How do you grip a surface that is greasy in the middle and charged around the edges? That is the problem posed by this site on a PepSY domain-containing protein from a BD1-7 clade bacterium. A helix displays leucine, isoleucine, alanine and tyrosine side chains, with lysines and glutamates close by. A binder has to cover the nonpolar patch without stranding a charge away from water.

The target sequence: MQSIIRKTLISTLLVFFSAVTLADYENAAIAQLVIKKSGTTPAKAFELVNKAFPGLIYEYDLEMQDVGLVYEIRTINPDNNKKHTAYVNLSTGKIQSAREYASNTWFEKSYHKAVIDKAVKVKFPLDKAISMVLDKYHGFVIDGEIQAKKNVDYYSIELITENGKEKFLVDIEDQEIVPVVK

The starting design, a 73-residue minibinder: SDAAGKTPGERLAAMQRISADAERELRATPADDTAQHIRLVRQWFRLVSRAGTPEDAVPFYARMIFRIPEILD

Here is the predicted structure of the unmutated complex.
């Protein structure tokens, strides 16, 4: 069987010029300032959260809060199906707070649970997918989300690169960056 | 915005000058004064965003994000 990487169009999106996109650039710049002093990189934050809440990281976001920049990181413990949302303060390098919860709604629980269960089954956490993307593309990771569309389960990962904000998809079953189709 | 009525070349020159000034001020600020660094970056960001169009400003945003560790050495 030849290489079965089906050509899939990945839009390396040019920057969207909205208030949200503008805030992403500003927050990333401030994050670099804070990281220079604190050492609190995304990778360090994943390490802290994995130690505090063993399981699988499936969401990551750089976020400005009243207390300053935080990484919002979501995990699931497959042994008890409990989820945590951890907030890692970039300035202190510590988990500032965390929330434990099960699910929000019946419909959303069913759909979201299925894709997370897939990632748990194949042992493919978001922080591993982010590491794969950063091994190939130079950038600063600002977002990572687990998604399922059109029979594909994937991580959607956003980097600030030298070309602006770019999105990369990582197939969860194949554990590969989805190739760009021209 | 301040970009109104300017040519593309004038907008580019303004963004270059604003960014060069911000880098100079960041280098001149003591390494441990993170609060002042944040104020300078916020001011720089606002000035560049007003001086250019969003499309023209993206290279300046990306460059600053990547150069901050080097600027603060």
């Amino acid at each position: 069987m030849q290489s079965i990487i089906r050509k899939t169009l990945i839009s390396t999106l040019l920057v969207f010029f909205s208030a949200v996109t503008l805030a992403d650039y500003e927050n990333a710049a401030i994050a670099q300032l804070v990281i220079k002093k604190s050492g609190t990189t995304p990778a360090k934050a994943f390490e802290l959260v994995n130690k505090a809440f063993p399981g699988l990281i499936y969401e990551y976001d750089l976020e400005m809060q009243d207390v300053g920049l935080v990484y919002e990181i979501r995990t699931i413990n497959p042994d008890n199906n409990k989820k945590h949302t951890a907030y890692v303060n970039l300035s202190t390098g510590k988990i500032q707070s965390a929330r434990e919860y099960a699910s929000n709604t019946w419909f959303e629980k069913s759909y979201h649970k299925a894709v997370i269960d897939k990632a748990v089954k194949v042992k493919f956490p978001l922080d591993k997918a982010i590491s794969m993307v950063l091994d190939k593309y130079h950038g600063f990771v600002i977002d990572g989300e687990i998604q399922a569309k059109k029979n594909v389960d994937y991580y959607s990962i956003e980097l600030i690169t030298e070309n602006g904000k770019e999105k990369f998809l990582v197939d969860i079953e194949d554990q590969e960056i989805v190739p760009v189709v021209k | 915005s301040d970009a109104a009525g300017k040519t593309p070349g004038e907008r580019l020159a303004a963004m270059q000058r604003i960014s060069a000034d911000a880098e100079r001020e960041l280098r001149a600020t003591p390494a441990d004064d993170t609060a002042q660094h944040i104020r300078l970056v916020r001011q720089w960001f606002r000035l560049v965003s007003r001086a250019g169009t969003p499309e023209d400003a993206v290279p300046f945003y990306a460059r600053m994000i990547f150069r901050i560790p080097e600027i603060l050495d």

The binder meets the target mainly through its second and third helices. Each step edits the binder and is compared with the working design, the best one so far. All structures and binding effects here are computed, not measured.

Step 1. Trp44, in the binder's second helix, makes no lasting contact with the target. How does Trp44Phe alter recognition?

Result: Predicted recognition improves, and the edit enters the working design. Phe44 makes no lasting contact either, but binder Phe45 now reaches target Ala29, and binder Ser49 reaches target Leu22. The smaller ring may let the helix settle more closely against the site.

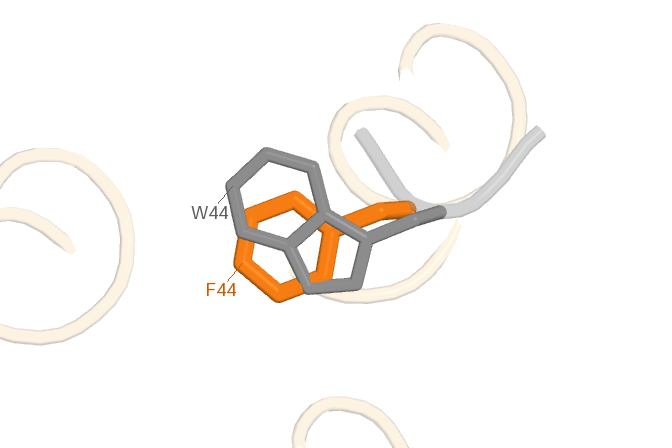
Trp44Phe, with the old side chain in gray and the new in orange; target residues, blue in these close-ups, are too distant to appear here. Each close-up shows one of several predicted models, with close polar atoms joined by dashes; only those that persist from model to model count as bonds in the text.

Step 2. Tyr61, in the third helix, rests against target Leu22 and Tyr25. What's the binding verdict on Tyr61His?

Result: Unfavorable, with weaker binding predicted, so Tyr61 stays. Histidine keeps Tyr25 but loses Leu22, as does binder Ser49, and a new contact between binder Val58 and target Val20 does not compensate. A smaller, more polar ring probably covers this nonpolar patch less well.

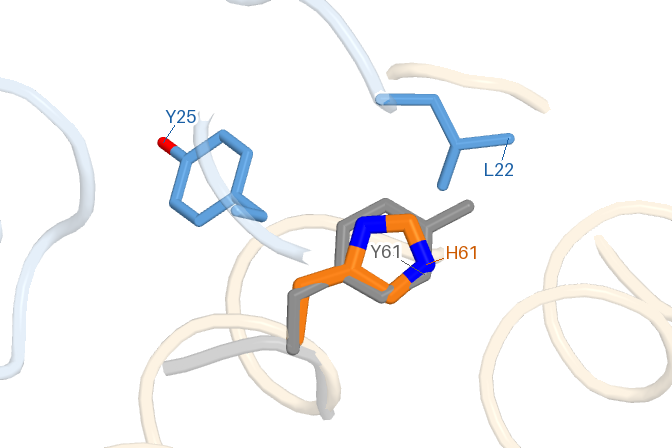
Tyr61His beside target Leu22 and Tyr25.

Step 3. Ile68, further along that helix, lies against target Ala29, Gln32 and Leu33. Up, down or flat: how does Ile68Thr affect binding?

Result: Flat in the prediction, and Ile68 stays. Threonine holds only Leu33, and the hydrogen bond from binder Ile65's backbone to target Gln32 disappears. The contacts don't explain why these losses cost so little.

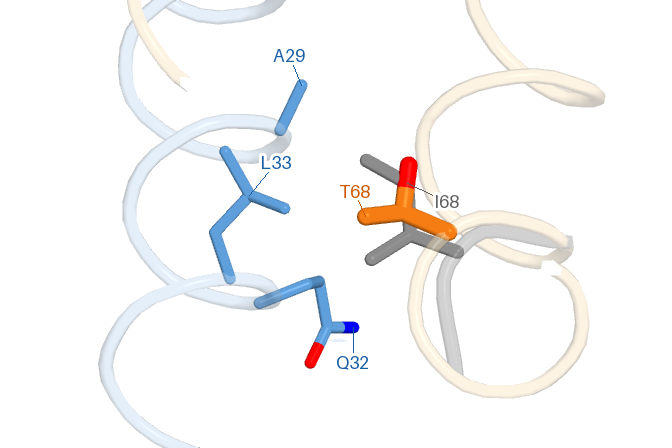
Ile68Thr with target Ala29, Gln32 and Leu33.

Step 4. Binder Val41 touches target Leu33, while Tyr61 covers target Leu22 and Tyr25. Tighter or looser binding after Val41Asn and Tyr61Glu together?

Result: Predicted to be much looser, and both edits are dropped. The variant has no reliably modelled binding position, so its contacts are unknown. Putting an amide and a charge against nonpolar surface is a plausible cause, though the blame cannot be divided between them.

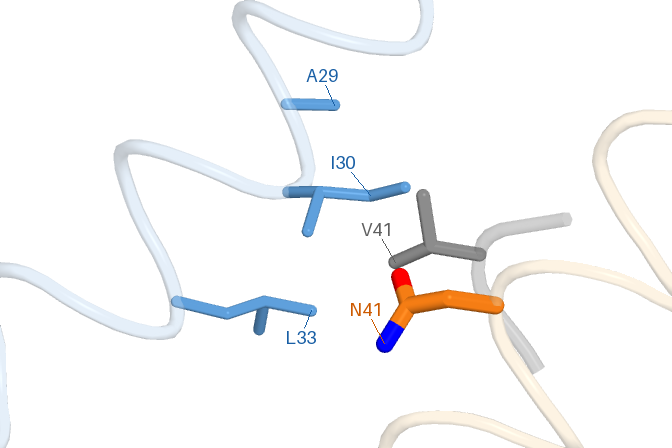
Val41Asn, with the variant overlaid on the earlier design's pose, near target Ala29, Ile30 and Leu33.

Step 5. Ile38, in the second helix, sits against target Ile30 and Leu33. How does Ile38Glu change recognition?

Result: Predicted recognition is essentially unchanged, so Ile38 remains. Glutamate keeps Ile30 and gives up Leu33, while binder Thr34 picks up target Lys37 and binder Val41 picks up Ile30. The position may be exposed enough for glutamate to pack with its stem and leave its charge in water.

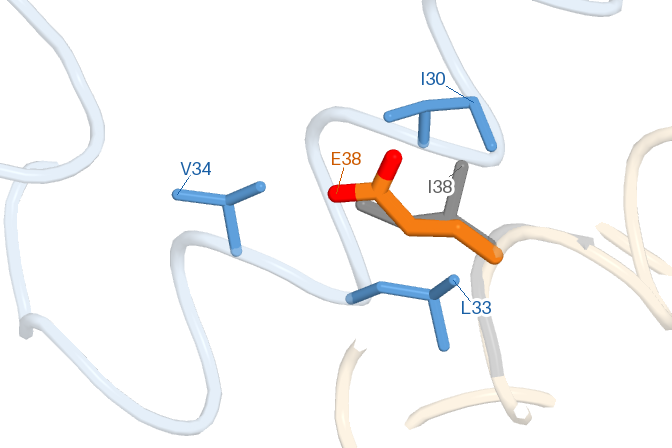
Ile38Glu near target Ile30, Leu33 and Val34.

Step 6. Early in the third helix, Pro54 just grazes target Ser18, and Glu55 has no consistent partner. What's the verdict on Pro54Arg with Glu55Gln?

Result: Indifferent, with no real change in predicted binding, and neither edit is kept. Arg54 lies against target Phe17, while Gln55 still finds no partner. This end of the helix seems peripheral to the grip.

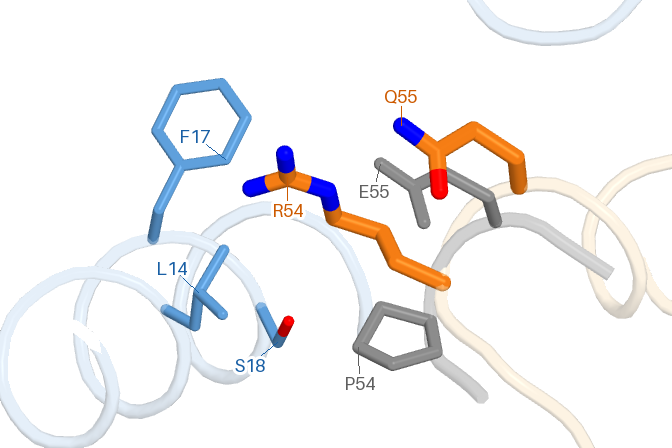
Pro54Arg and Glu55Gln, with target Leu14, Phe17 and Ser18.

Step 7. Binder His37 touches target Leu33, and binder Ala62 touches target Glu162. Does binding go up, down or stay flat with His37Glu and Ala62Val?

Result: Up in the prediction, and both edits join the working design. Glu37 keeps Leu33 and forms a salt bridge with target Lys37, which also gains a hydrogen bond from binder Ala31's backbone and packing from binder Thr34. Val62 stays against Glu162. Meanwhile, binder Val41 eases off Leu33 and binder Phe66 off Glu162. Charge pairing and a fuller fit at position 62 could each help, but neither is tested alone.

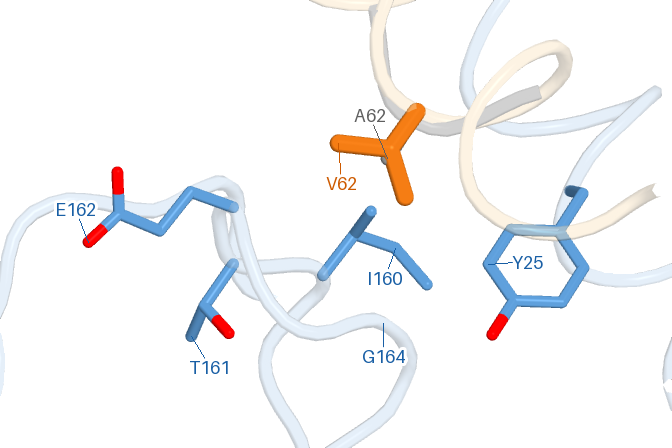
Ala62Val among target Tyr25, Ile160, Thr161, Glu162 and Gly164.

Step 8. Binder Ile38 still rests on target Ile30 and Leu33. Tighter or looser after Ile38Phe?

Result: Neither, really, as modelled, and the edit is set aside. The ring keeps both partners and adds target Val34. Elsewhere, contacts are traded: binder Val41 gains target Ile30 and Leu33, for example, while binder Ile65 loses target Ile160. With glutamate and phenylalanine both tolerated, position 38 looks permissive.

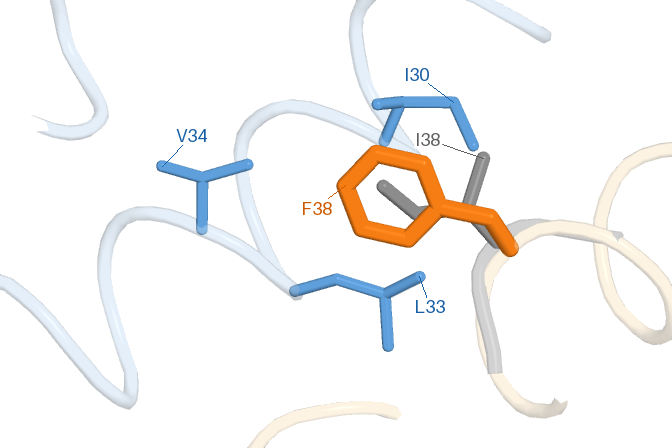
Ile38Phe against target Ile30, Leu33 and Val34.

Step 9. In the second helix, Val41 now only brushes target Ala29, Ile30 and Leu33, and Ser49 touches target Leu22. What do Val41Ile and Ser49Gly do to recognition?

Result: Predicted recognition holds level, and neither is adopted. Ile41 packs against Ala29 and Leu33, Gly49 lets go of Leu22, and binder Thr34 hydrogen bonds to target Lys37. A gain and a loss may cancel, or both may simply be small.

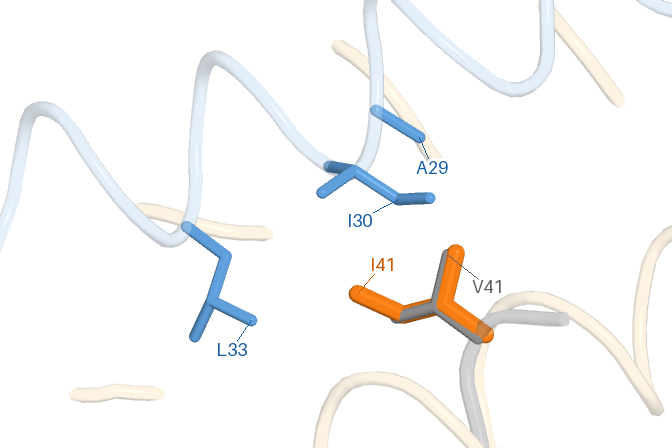
Val41Ile facing target Ala29, Ile30 and Leu33.

Step 10. Binder Val62 leans on Glu162, in a target loop. What's the binding verdict on Val62Thr?

Result: Indifferent, with about the same predicted binding, so Val62 stays. Threonine has nearly valine's shape, preserves the packing and adds a hydrogen bond to the backbone of Glu162. That bond may only repay the cost of taking a hydroxyl out of water.

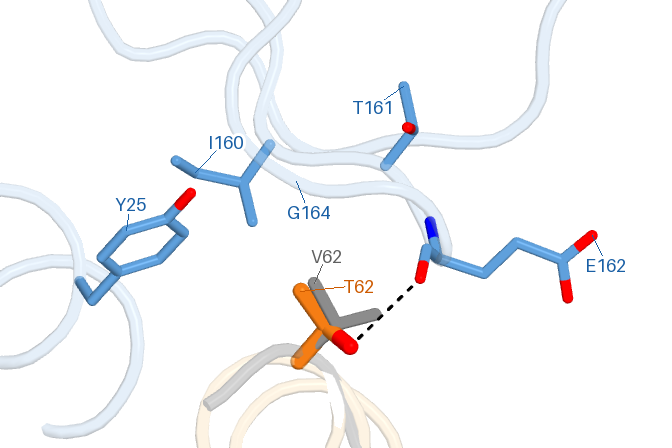
Val62Thr beside target Glu162, with Tyr25, Ile160, Thr161 and Gly164 around it.

Step 11. In the third helix, Pro54 now has no stable contact, and Pro69 lightly touches target Gln32 and Lys36. Up, down or flat for Pro54Ala plus Pro69Asn?

Result: Flat, by prediction, and both prolines remain. Ala54 skims target Ser18 and Asn69 packs against Lys36, while binder Ile65 loses its hydrogen bond to Gln32 and binder Ile68 loses target Ala29. Neither proline appears essential.

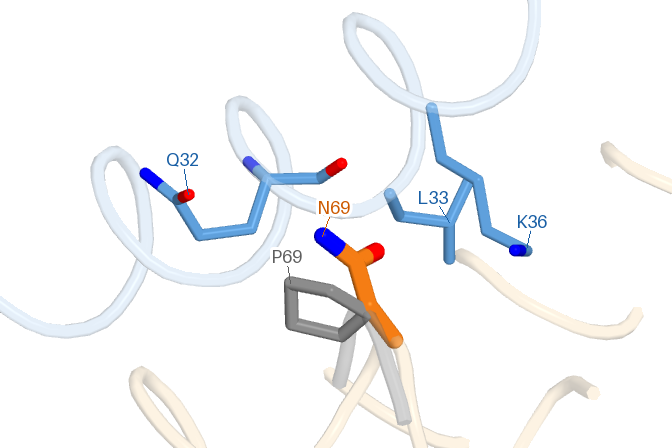
Pro69Asn near target Gln32, Leu33 and Lys36.

Step 12. Leu72, near the binder's C-terminus, lies against target Leu33 and Lys36. Tighter or looser after Leu72Met?

Result: Neither, in the computed comparison, and Leu72 is retained. Methionine makes only glancing contact with Lys36, and binder Ile38 also slips off Leu33. Packing at this edge probably contributes little.

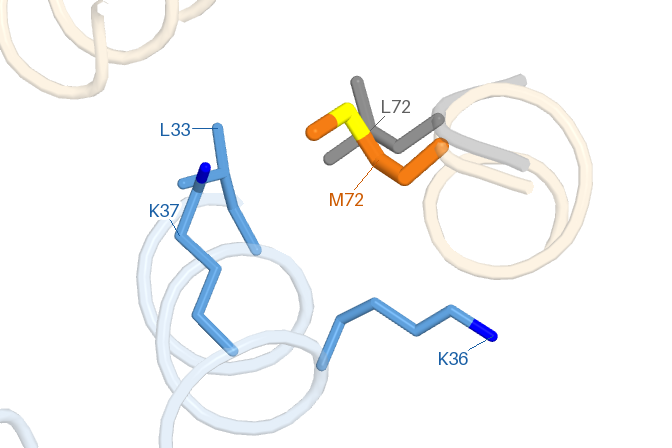
Leu72Met with target Leu33, Lys36 and Lys37.

Step 13. Back to binder Val62, which sits against target Glu162. How does Val62Glu alter recognition?

Result: Predicted recognition worsens, and Val62 stays. Glutamate shifts to target Asn163 and Gly164, hydrogen bonding to the Gly164 backbone. Binder Phe66 regains Glu162, but binder Ile65 loses both target Ile160 and its bond to target Gln32. Since threonine is tolerated here, the likely trouble is greater length or a negative charge beside Glu162, rather than polarity itself.

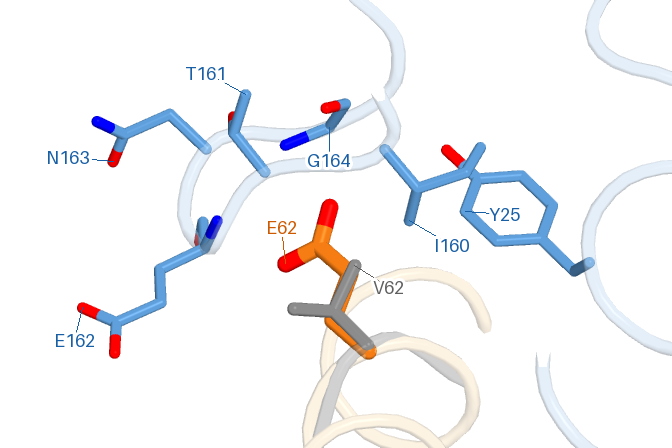
Val62Glu by the target stretch from Ile160 to Gly164, with Tyr25 nearby.

Step 14. In the binder's loops, Ala31 hydrogen bonds through its backbone to target Lys37, and the terminal Asp73 forms a salt bridge with target Lys36. What's the verdict on Ala31Leu with Asp73Ser?

Result: Indifferent, with no real shift expected in binding, and the pair is not carried forward. Leu31 keeps the backbone bond, which needs no particular side chain. Ser73 hardly reaches Lys36. The lost salt bridge may be worth little, as is common for exposed ones at a chain end.

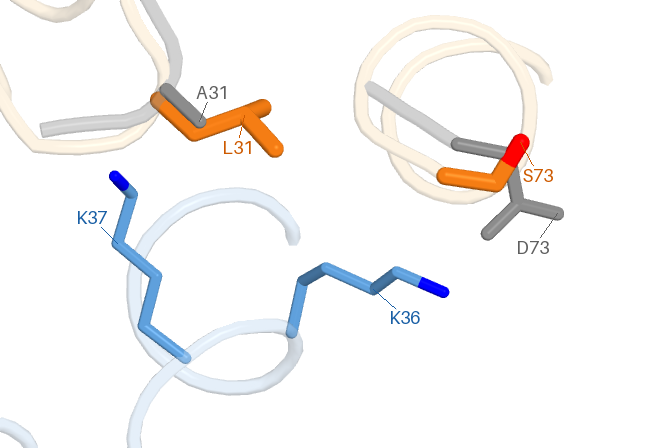
Ala31Leu and Asp73Ser with target Lys36 and Lys37.

Step 15. Binder Glu37 touches target Leu33 and pairs with target Lys37, while binder Val41 skirts target Ala29, Ile30 and Leu33. Up, down or flat with Glu37Ser and Val41Ile?

Result: Flat as modelled, so the working design stands. Ser37 keeps Leu33 without the salt bridge, and Ile41 packs against all three of its neighbors. Binder Ile65 loses its links to target Gln32 and Ile160. Fuller packing at position 41 might offset these losses, or the bridge may matter little.

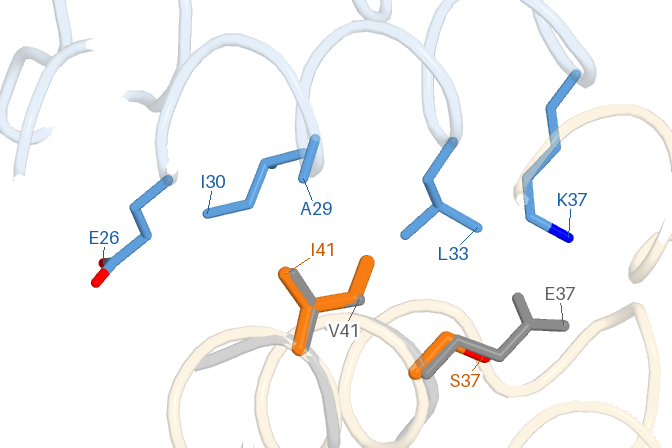
Val41Ile and Glu37Ser with target Glu26, Ala29, Ile30, Leu33 and Lys37.

Step 16. Phe45, in the second helix, lies across target Tyr25, Glu26 and Ala29. Tighter or looser after Phe45Pro?

Result: Far looser in the prediction, and Phe45 stays. Proline makes no lasting target contact, and the helix loses packing on both sides of it: binder Thr34, Ile38 and Ser49 no longer rest on target Lys37, Leu33 and Leu22, respectively. A few new contacts elsewhere fail to compensate. Proline both removes a central ring and breaks a helix's hydrogen bonding pattern, and either could do the damage.

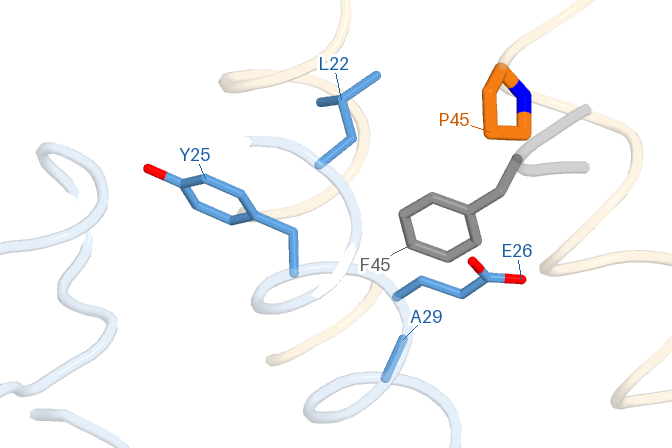
Phe45Pro opposite target Leu22, Tyr25, Glu26 and Ala29.

Step 17. Binder Glu37 contacts target Leu33 and Lys37, and Phe66, in the third helix, covers target Gly139, Ile160 and Thr161. How do Glu37Gln and Phe66Gln change recognition?

Result: Predicted recognition is about the same, and neither edit is kept. Gln37 holds Leu33 and replaces the salt bridge with a hydrogen bond to Lys37. Gln66 only grazes target Thr161 and Glu162, and binder Ile65 again loses target Gln32 and Ile160. The contacts leave it unclear why the ring is so little missed.

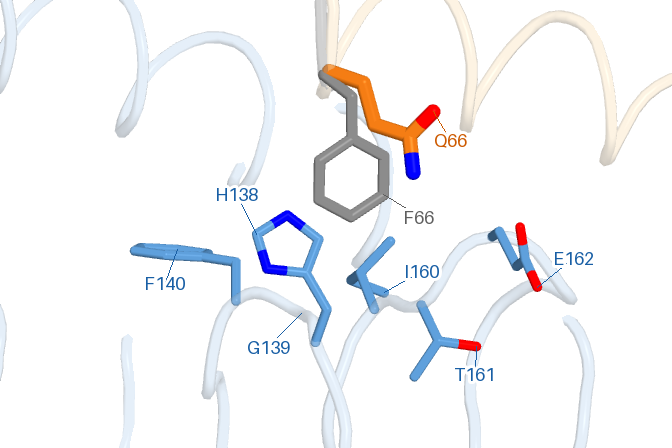
Phe66Gln near target His138, Gly139, Phe140, Ile160, Thr161 and Glu162.

The best design overall is the one from step 7, carrying Trp44Phe, His37Glu and Ala62Val. It has a confidently modelled interface and is predicted to bind far better than the starting design.

Its sequence: SDAAGKTPGERLAAMQRISADAERELRATPADDTAQEIRLVRQFFRLVSRAGTPEDAVPFYVRMIFRIPEILD

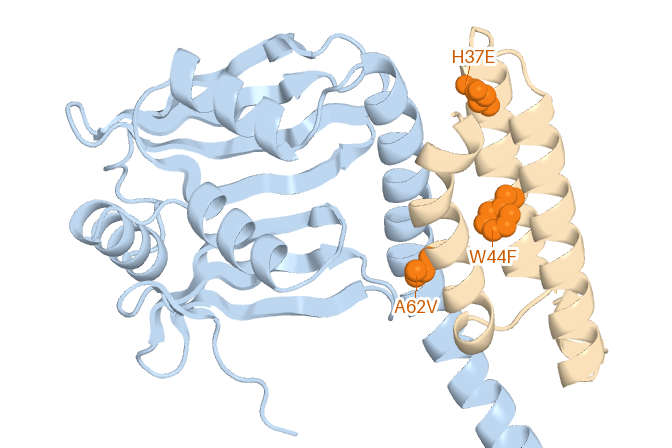
The final complex, with the target in pale blue, the binder in pale orange and the side chains that differ from the start as orange spheres.

So what does this target want? The predictions favor aromatic cover for the patch around target Leu22, Tyr25 and Ala29, supplied by binder Phe45 and Tyr61. Binder Ile65 packs alongside them and Arg42 pairs with target Glu26, though neither is tested by an edit. Position 44 does better with phenylalanine than tryptophan, apparently indirectly. Position 41 accepts valine or isoleucine, and position 62 suits a compact side chain such as valine or threonine.

Around the rim, the predictions are more forgiving. Binder Glu37 complements target Lys37, but paired edits that remove its charge fare about as well. Positions 38, 54, 66, 68, 72 and 73 tolerate the changes tried, and extra contacts alone bring no reliable gain. What the predictions disfavor is proline at position 45, histidine at 61, asparagine at 41 combined with glutamate at 61, and glutamate at 62, next to the target's own Glu162.